The target was a metal-dependent transcriptional regulator from a Thermoproteota archaeon.

Target sequence: MITRAMEDYLETIYWLSKEKGSAKVSDISQTMGVRLPSVSEMMKRLKDKGLVEYEPYGEVTLTEKGREVAMRIAARHELLASFFMALGVEKKIALEDACKVEHDLHPDTLKRLRTFIKFVAERSMFSKFSEYVSEEEEG

Starting binder sequence: DDDDDDDENIEMTANFILKIIRTDYYYEKEEGADKEEIREETEKILKKVFPDEDKVEIAMKVVDDFLNN

Predicted complex (target, then binder):
């Protein structure tokens, strides 16, 4: 069973690996605001589940299975951030809020939100919404 | 007013359709996403949204840049 905490670590490892080429326990600790012993304990648990490769004093790497889980989480965040930006939210705020929403909302709510985003996108209505917002601010 | 299908609108639409299709694949499949399947499904939808072949070409440049990045 993969818990929310495990998913957060996997996503963090994924982004660190893309950004820095590797994920060190110290980098994970700093990024997540979690003490080093707790990070090390989680890495052992993720290794036992076949999601990471980890050696003491070494770097953490995602297995193929771990990378697939992490990519699913990351893809969801990118979609939501893009949606918030299309609503007029600044990029930095949109990225922060997308992370919060993905972690806190029920999966059913997120699924229906994605369906709504699809409905709007297929009808090219994001630009019409931007126009509507501009008119409301002028009026 | 401005053209509803200018390049920026086409590119934004392409970006969203691509990300939606990719997300659906990640939610529905236990295996990894197939880039070629994602590309094909995205193009099918974009051809329905933009019947003009020139607009689909603009949209698919965005899709291919994203998938190859």
């Amino acid at each position: 069973m993969i818990t929310r905490a495990m998913e957060d670590y996997l996503e963090t490892i994924y982004w660190l690996s893309k950004e820095k080429g590797s994920a060190k326990v110290s980098d994970i600790s700093q990024t997540m605001g979690v003490r080093l012993p707790s990070v090390s304990e989680m890495m052992k648990r993720l290794k036992d589940k076949g999601l990471v490769e980890y050696e003491p004093y070494g770097e953490v790497t995602l297995t193929e299975k771990g990378r697939e889980v992490a990519m699913r989480i990351a893809a969801r965040h990118e979609l939501l951030a893009s949606f918030f930006m299309a609503l007029g939210v600044e990029k930095k705020i949109a990225l922060e809020d997308a992370c919060k929403v993905e972690h806190d909302l029920h999966p059913d709510t997120l699924k229906r939100l994605r369906t709504f985003i699809k409905f709007v996108a297929e009808r090219s209505m994001f630009s019409k919404f931007s126009e509507y917002v501009s008119e409301e601010e002028e009026g | 007013d401005d053209d509803d299908d200018d390049d920026e609108n086409i590119e934004m639409t392409a970006n969203f359709i691509l990300k939606i299709i990719r997300t659906d694949y990640y939610y529905e499949k236990e295996e990894g996403a197939d880039k070629e399947e994602i590309r094909e499904e995205t193009e099918k939808i974009l051809k329905k949204v933009f019947p003009d072949e020139d607009k689909v070409e603009i949209a698919m440049k965005v899709v291919d840049d994203f998938l190859n990045n």

All structures and outcomes described here were computed, so every comparison reflects a prediction and not a measured affinity.

The first design combined the binder substitutions N9E and R22K, and came out behind the reference (the best design so far, here the starting binder) in the prediction. In the binder's first helix, N9 had hydrogen-bonded to target S127, while R22 had packed on target A75 and formed a salt bridge with E78. The variant could not be placed on the target with confidence, so the fate of these contacts was unknown.

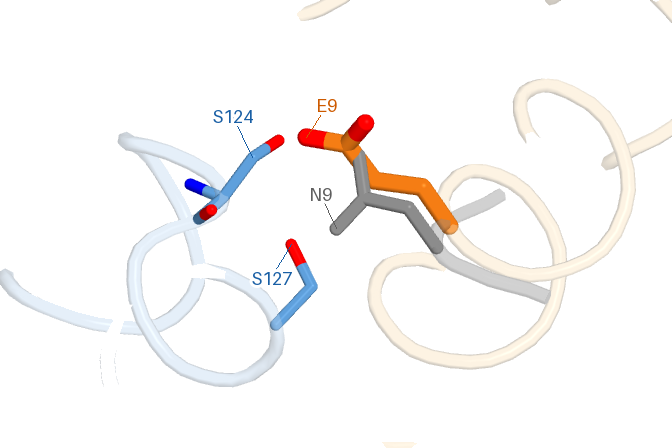
N9E near target S124 and S127, with the old side chain in gray, the new one in orange and target residues in blue. These views use one predicted model apiece and draw its polar contacts as dashes; the description keeps to bonds found in a majority of the models.

N15P with E31D was expected to reduce affinity. Neither N15, in the first helix, nor E31, in the following loop, had made steady contact with the target, and no reliable binding geometry emerged. Proline lacks the backbone hydrogen-bond donor that a helix needs, so it may have distorted the main binding helix. The reference was kept.

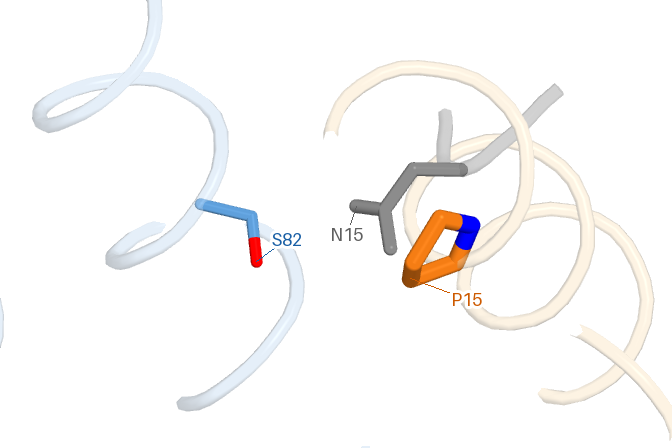
N15P shown with target S82.

A design carrying K19L, D24G and F50Q also fell behind in the prediction, with an uncertain placement. K19 had packed on target L79 and hydrogen-bonded to S82, whereas D24 had no steady partner and the loop residue F50 only grazed target S124. Leucine cannot make that hydrogen bond, and glycine tends to destabilize helices, but neither could be singled out as the cause.

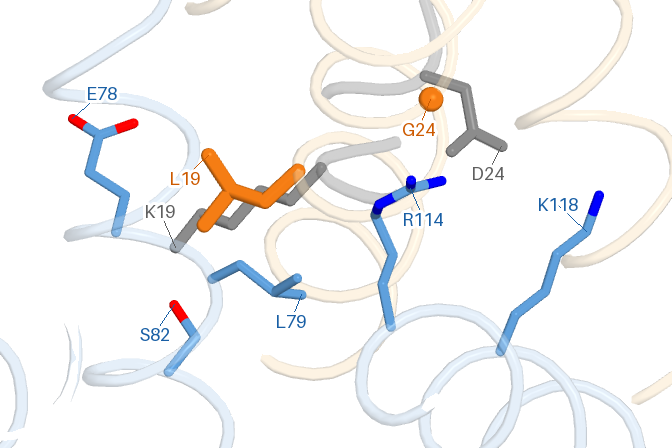
K19L and D24G among target E78, L79, S82, R114 and K118.

Pairing K19F with F66W lowered the predicted affinity. Like leucine, phenylalanine removed the amino group with which K19 could bond to target S82. Tryptophan added bulk in the binder's third helix, where F66 had lain at the edge of contact with target E78. The modelled complex was too uncertain to show what either ring did.

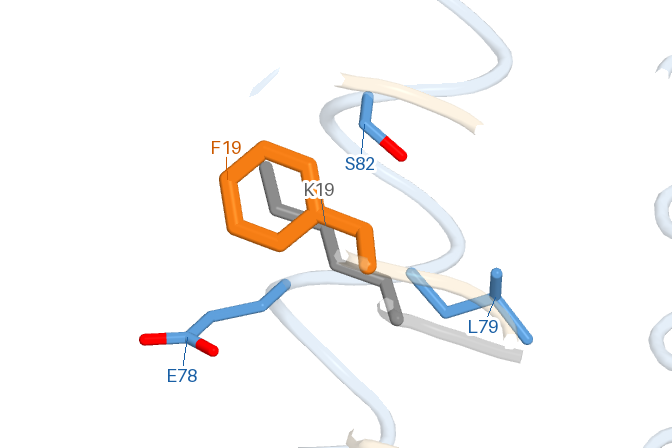
K19F beside target E78, L79 and S82.

I20N and Y26W, both in the first helix, together came out behind in the prediction. I20 had packed on target L79, I117 and K118, and Y26 on target R72 and A75. Although no dependable model resulted, a polar amide would be expected to suit the largely hydrophobic surroundings of position 20 poorly. The larger ring at position 26 may also have contributed.

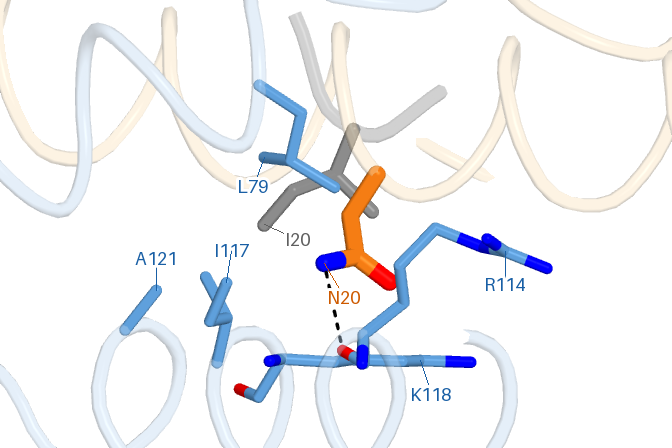
I20N with target L79, R114, I117, K118 and A121.

The design with Y26Q and K29Y was likewise expected to reduce affinity, and its position on the target was unresolved. Glutamine removed the ring that had rested on target R72 and A75. The new tyrosine lay nearly a helical turn further on, where K29 had made no steady contact, and apparently did not compensate.

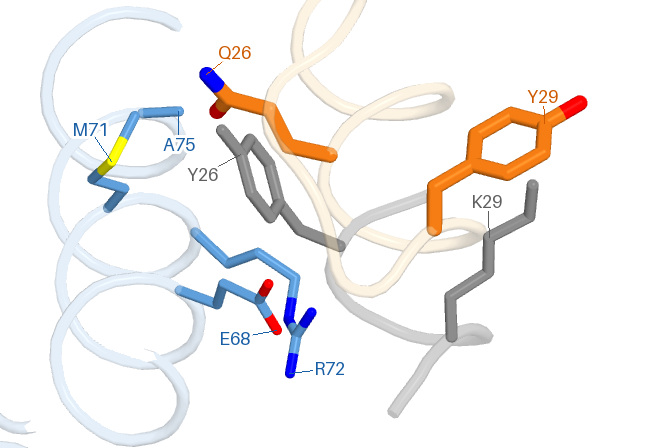
Y26Q and K29Y near target E68, M71, R72 and A75.

Combining I20K with D24Y put the design far behind in the prediction, without a credible binding geometry. D24 had lacked a steady partner, but I20 had been lodged against target L79, I117 and K118. Lysine there would bring a positive charge into a hydrophobic patch bordered by the target's own positive R114 and K118, a plausible reason for the large decline.

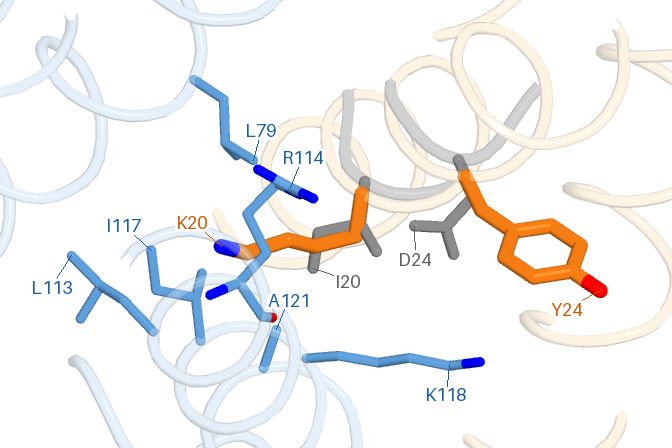
I20K and D24Y laid onto the earlier design's pose, with target L79, R114, I117 and K118.

T23F with Y27D was expected to enhance affinity, and this design became the reference. T23 had packed on target L79 and R114, and phenylalanine kept these contacts while reaching R76 and L110. Binder I20 also gained packing on R114. In contrast, D27 only brushed R76, giving up the packing of Y27 on R76 and R114. The contacts suggested that F23 supplied the benefit, its ring suiting a site lined by leucines and long arginine side chains, though it was not tested alone.

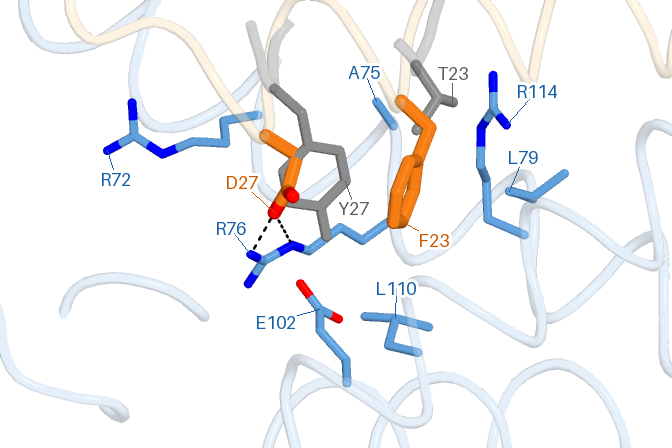
T23F and Y27D among target R72, A75, R76, L79, L110 and R114.

Against this new reference, Y26L with G32V was expected to reduce affinity sharply. Y26 had covered target M71, R72 and A75, while G32, in the loop after the first helix, had lain just within reach of target E68. No trustworthy complex was obtained. Leucine may have been a poor replacement for the broad ring, and valine may have restricted a loop that relied on glycine's flexibility.

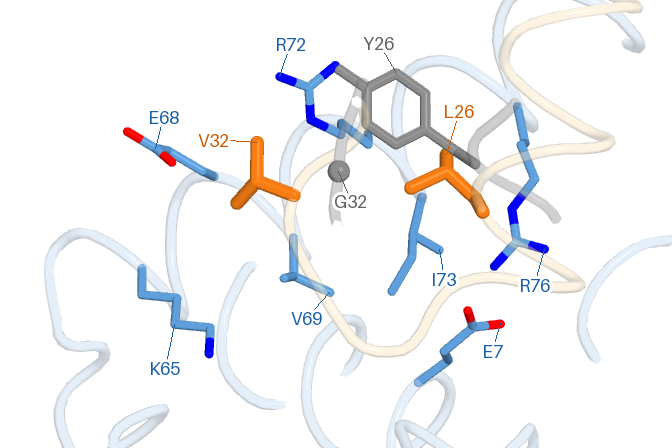
Y26L and G32V near target E68, V69, R72, I73 and R76.

D24M and F66Y also came out far behind in the prediction, leaving the binder's placement in doubt. In this reference, D24 formed a salt bridge with target R114, which uncharged methionine could not maintain. F66 had only skimmed target K18 and E78, so the missing charge was the more obvious explanation, although an effect of the added hydroxyl could not be excluded.

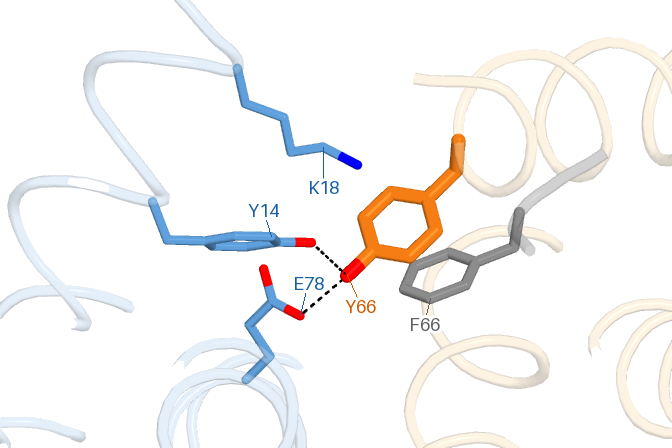
F66Y beside target Y14, K18 and E78.

A design with N9L and D27W had lower predicted affinity than the reference. W27 packed on target R72, R76 and L110, where aspartate had made little contact, and L9 exchanged the hydrogen bond to target S127 for packing. Elsewhere, binder F16 lost target F83 and I117, and binder K19 lost its hydrogen bond to S82. The gain near one end of the helix thus appeared to be outweighed by losses further along it.

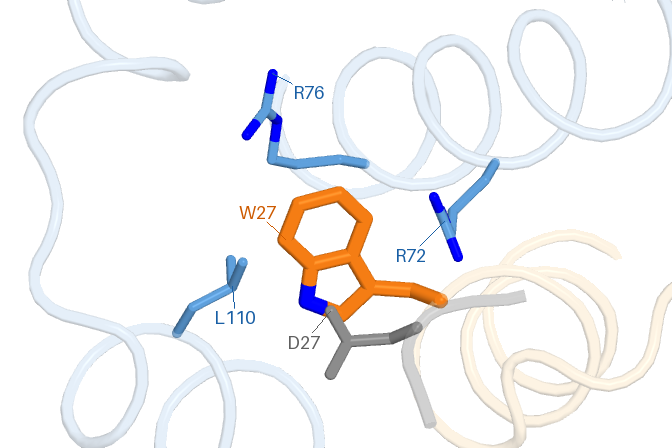
D27W with target R72, R76 and L110.

R22Y, A33G and F66Y together trailed the reference in the prediction and gave no well-defined complex. Tyrosine at position 22 removed the positive charge that had paired with target E78, which probably mattered. The loop residue A33 had made only glancing contact with target E68, as had F66 with K18 and E78, but either substitution could have affected the binder's own fold.

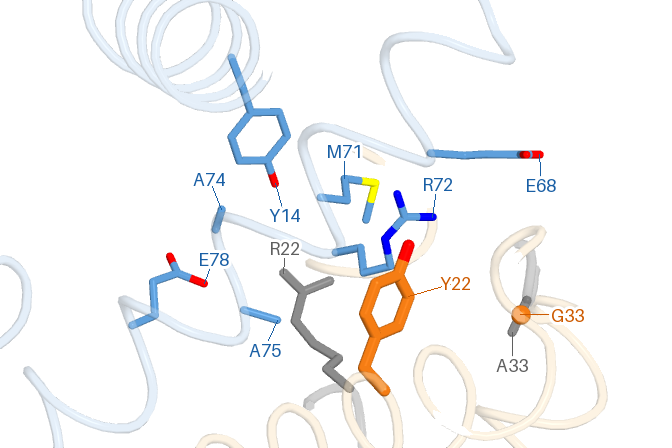
R22Y and A33G near target E68, M71, R72, A75 and E78.

N9D, M12I and F23T left the predicted affinity essentially unchanged, and the reference was kept. D9 preserved the hydrogen bond to target S127, and I12 the packing on F126. T23 retained only R76 among the ring's partners but hydrogen-bonded to the backbone of target A75, while binder I20 lost R114. New polar contacts, from binder T13 to the backbone of target A121 and from binder D27 to R114, may have offset the lost packing.

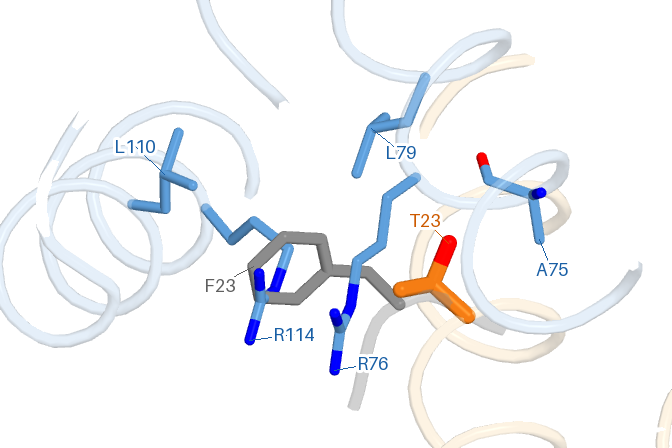
F23T among target A75, R76, L79, L110 and R114.

I17V with F50Y came out behind in the prediction. I17 had lightly touched target A121 and E122, whereas the shorter valine made no steady contact. Y50 remained as marginal to target S124 as F50 had been, and binder I20 lost its packing on R114. These small differences explained the decline only in part.

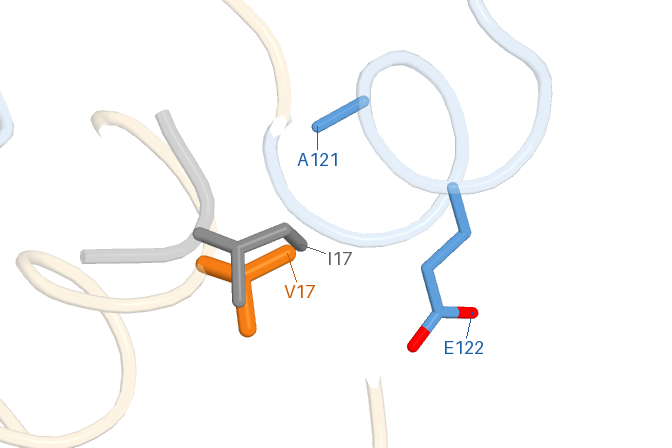
I17V beside target A121 and E122.

The combination of M12I and F16Y was expected to reduce affinity. I12 no longer held target F126. Y16 kept target S82, A86 and F126 and hydrogen-bonded to the backbone of A86, but lost F83, I117 and A121; binder K19 also lost its bond to S82. Because M12I had appeared in a design with unchanged predicted affinity, suspicion fell more on tyrosine, whose hydroxyl may have kept the ring from settling into this hydrophobic pocket.

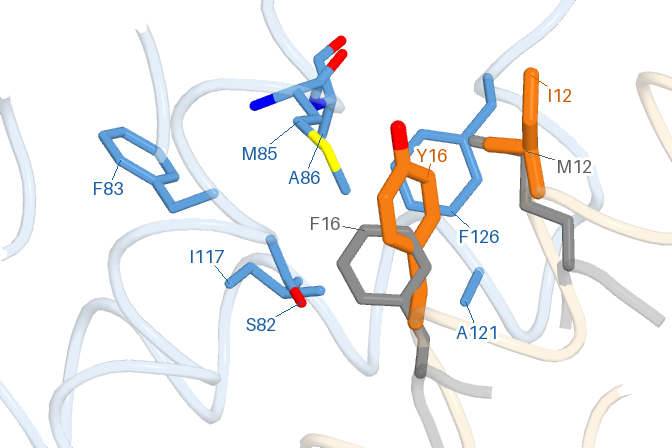
F16Y and M12I with target S82, F83, A86, I117, A121 and F126.

D3E with Y26L dropped far behind in the prediction, and the binder could not be positioned reliably. D3E was a conservative substitution in the N-terminal tail, at a position without steady target contact. Since Y26L had now accompanied a large decline with different partner substitutions, the likeliest cause was the loss of the tyrosine ring from target M71, R72 and A75.

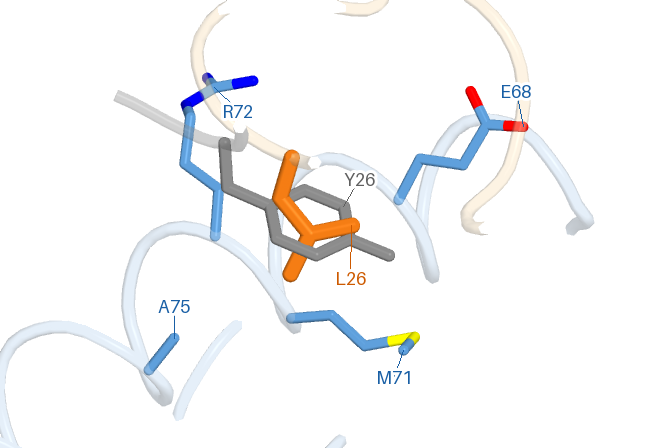
Y26L near target E68, M71, R72 and A75.

D5L and F16L were expected to enhance affinity greatly, and this design replaced the reference. L5, in the tail, just reached target S124 and S127, where aspartate had made no steady contact. L16 kept target S82, A86, A121 and F126 but relinquished F83 and I117. Binder M12 gained packing on A86, and binder N15 took over from K19 in hydrogen-bonding to S82. The smaller, still hydrophobic leucine may have let the helix seat better, but the contacts alone did not explain so large a gain or separate the two substitutions.

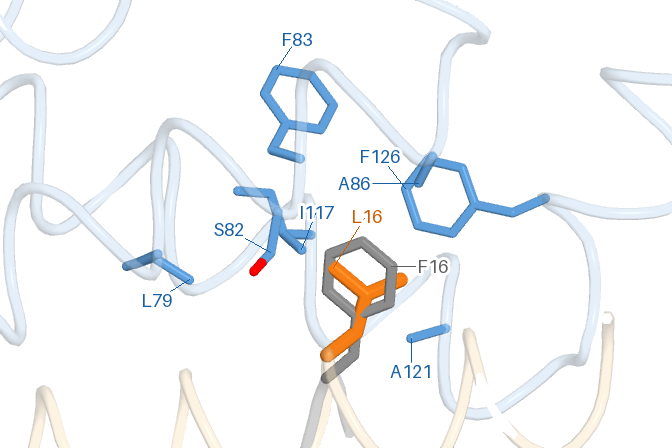
F16L among target L79, S82, F83, A86, I117, A121 and F126.

I20V, D24E and D27Y came out ahead in the prediction and were all carried forward. V20 preserved the packing on target R114, I117 and K118. The longer E24 packed on R114 and formed salt bridges with both R114 and K118, whereas D24 had paired only with R114. Y27 traded a salt bridge with target K111 for packing on R72, R76 and L110. Binder L16, I17 and E28 gained target I117, A121 and K111, respectively, although binder Y26 lost R72 and A75. Better charge pairing and broader packing probably shared the credit.

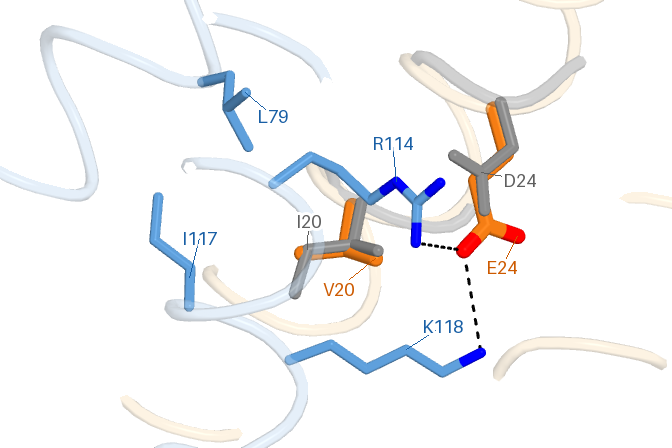
I20V and D24E with target L79, R114, I117 and K118.

R22K with F23T was expected to reduce affinity substantially. K22 kept the salt bridge with target E78 and added packing on A75. T23 hydrogen-bonded to the A75 backbone and retained L79 and R114, but lost R76 and L110. Binder E24 lost both salt bridges and binder E28 its packing on target K111, while binder K19 gained L79 and Y26 regained R72 and A75. This suggested a shift of the helix away from target R114 and K118. F23T had been tolerated earlier, so its cost may have depended on the surrounding sequence, or R22K may have contributed.

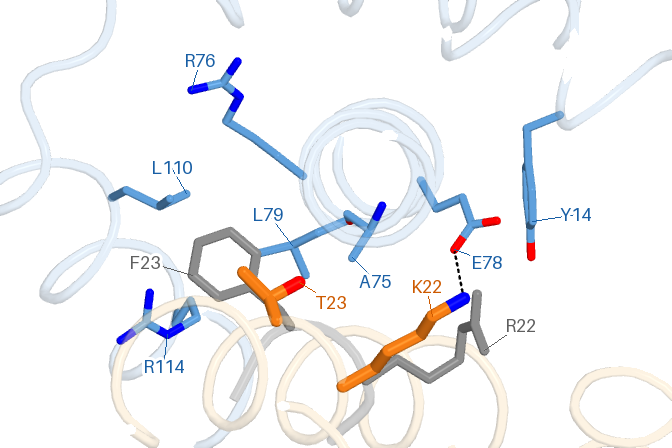
F23T and R22K among target A75, R76, E78, L79, L110 and R114.

The best design overall was therefore the reference produced by I20V, D24E and D27Y. It differed from the starting binder by D5L, F16L, I20V, T23F and D24E, with position 27 restored to tyrosine. Its interface was modelled with confidence, and its predicted affinity was far higher than at the start.

Final binder sequence: DDDDLDDENIEMTANLILKVIRFEYYYEKEEGADKEEIREETEKILKKVFPDEDKVEIAMKVVDDFLNN

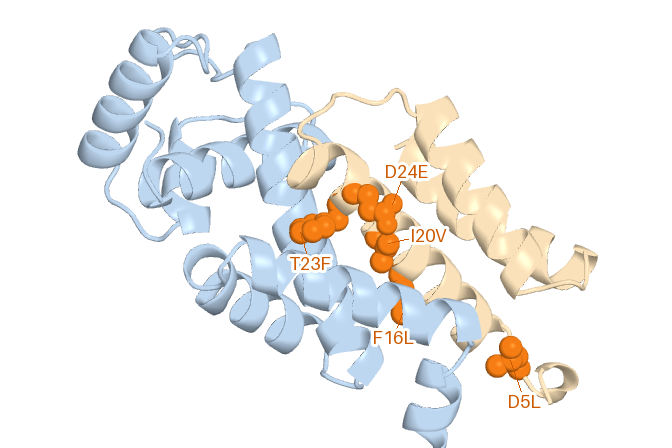
The final complex, with the target in pale blue, the binder in pale orange and side chains that differ from the start as orange spheres.

Overall, the predictions favored an interface carried by the binder's first helix, with support from I45 and V49 of the second helix against target E122. The core called for moderately sized hydrophobic side chains: M12 against target A86 and F126, L16 against A86, I117, A121 and F126, I17 against A121, and V20 against R114, I117 and K118. Further along, aromatic rings were favored, with F23 on target R76, L79, L110 and R114, Y26 on M71, and Y27 on R72, R76 and L110. Around this core, the best design matched the target's charges, pairing binder R22 with E78, E24 with R114 and K118, E28 with R114, and E30 with R72, while binder N15 hydrogen-bonded to target S82.

The predictions disfavored designs with proline or glycine introduced into the binding helix, tyrosine at position 16, leucine or phenylalanine at 19, a polar or positive side chain at 20, or an uncharged one at 24. They also disfavored those that replaced R22 or Y26, with the strongest evidence against Y26L. Because substitutions were always made in combination, these preferences remained inferences about the individual positions.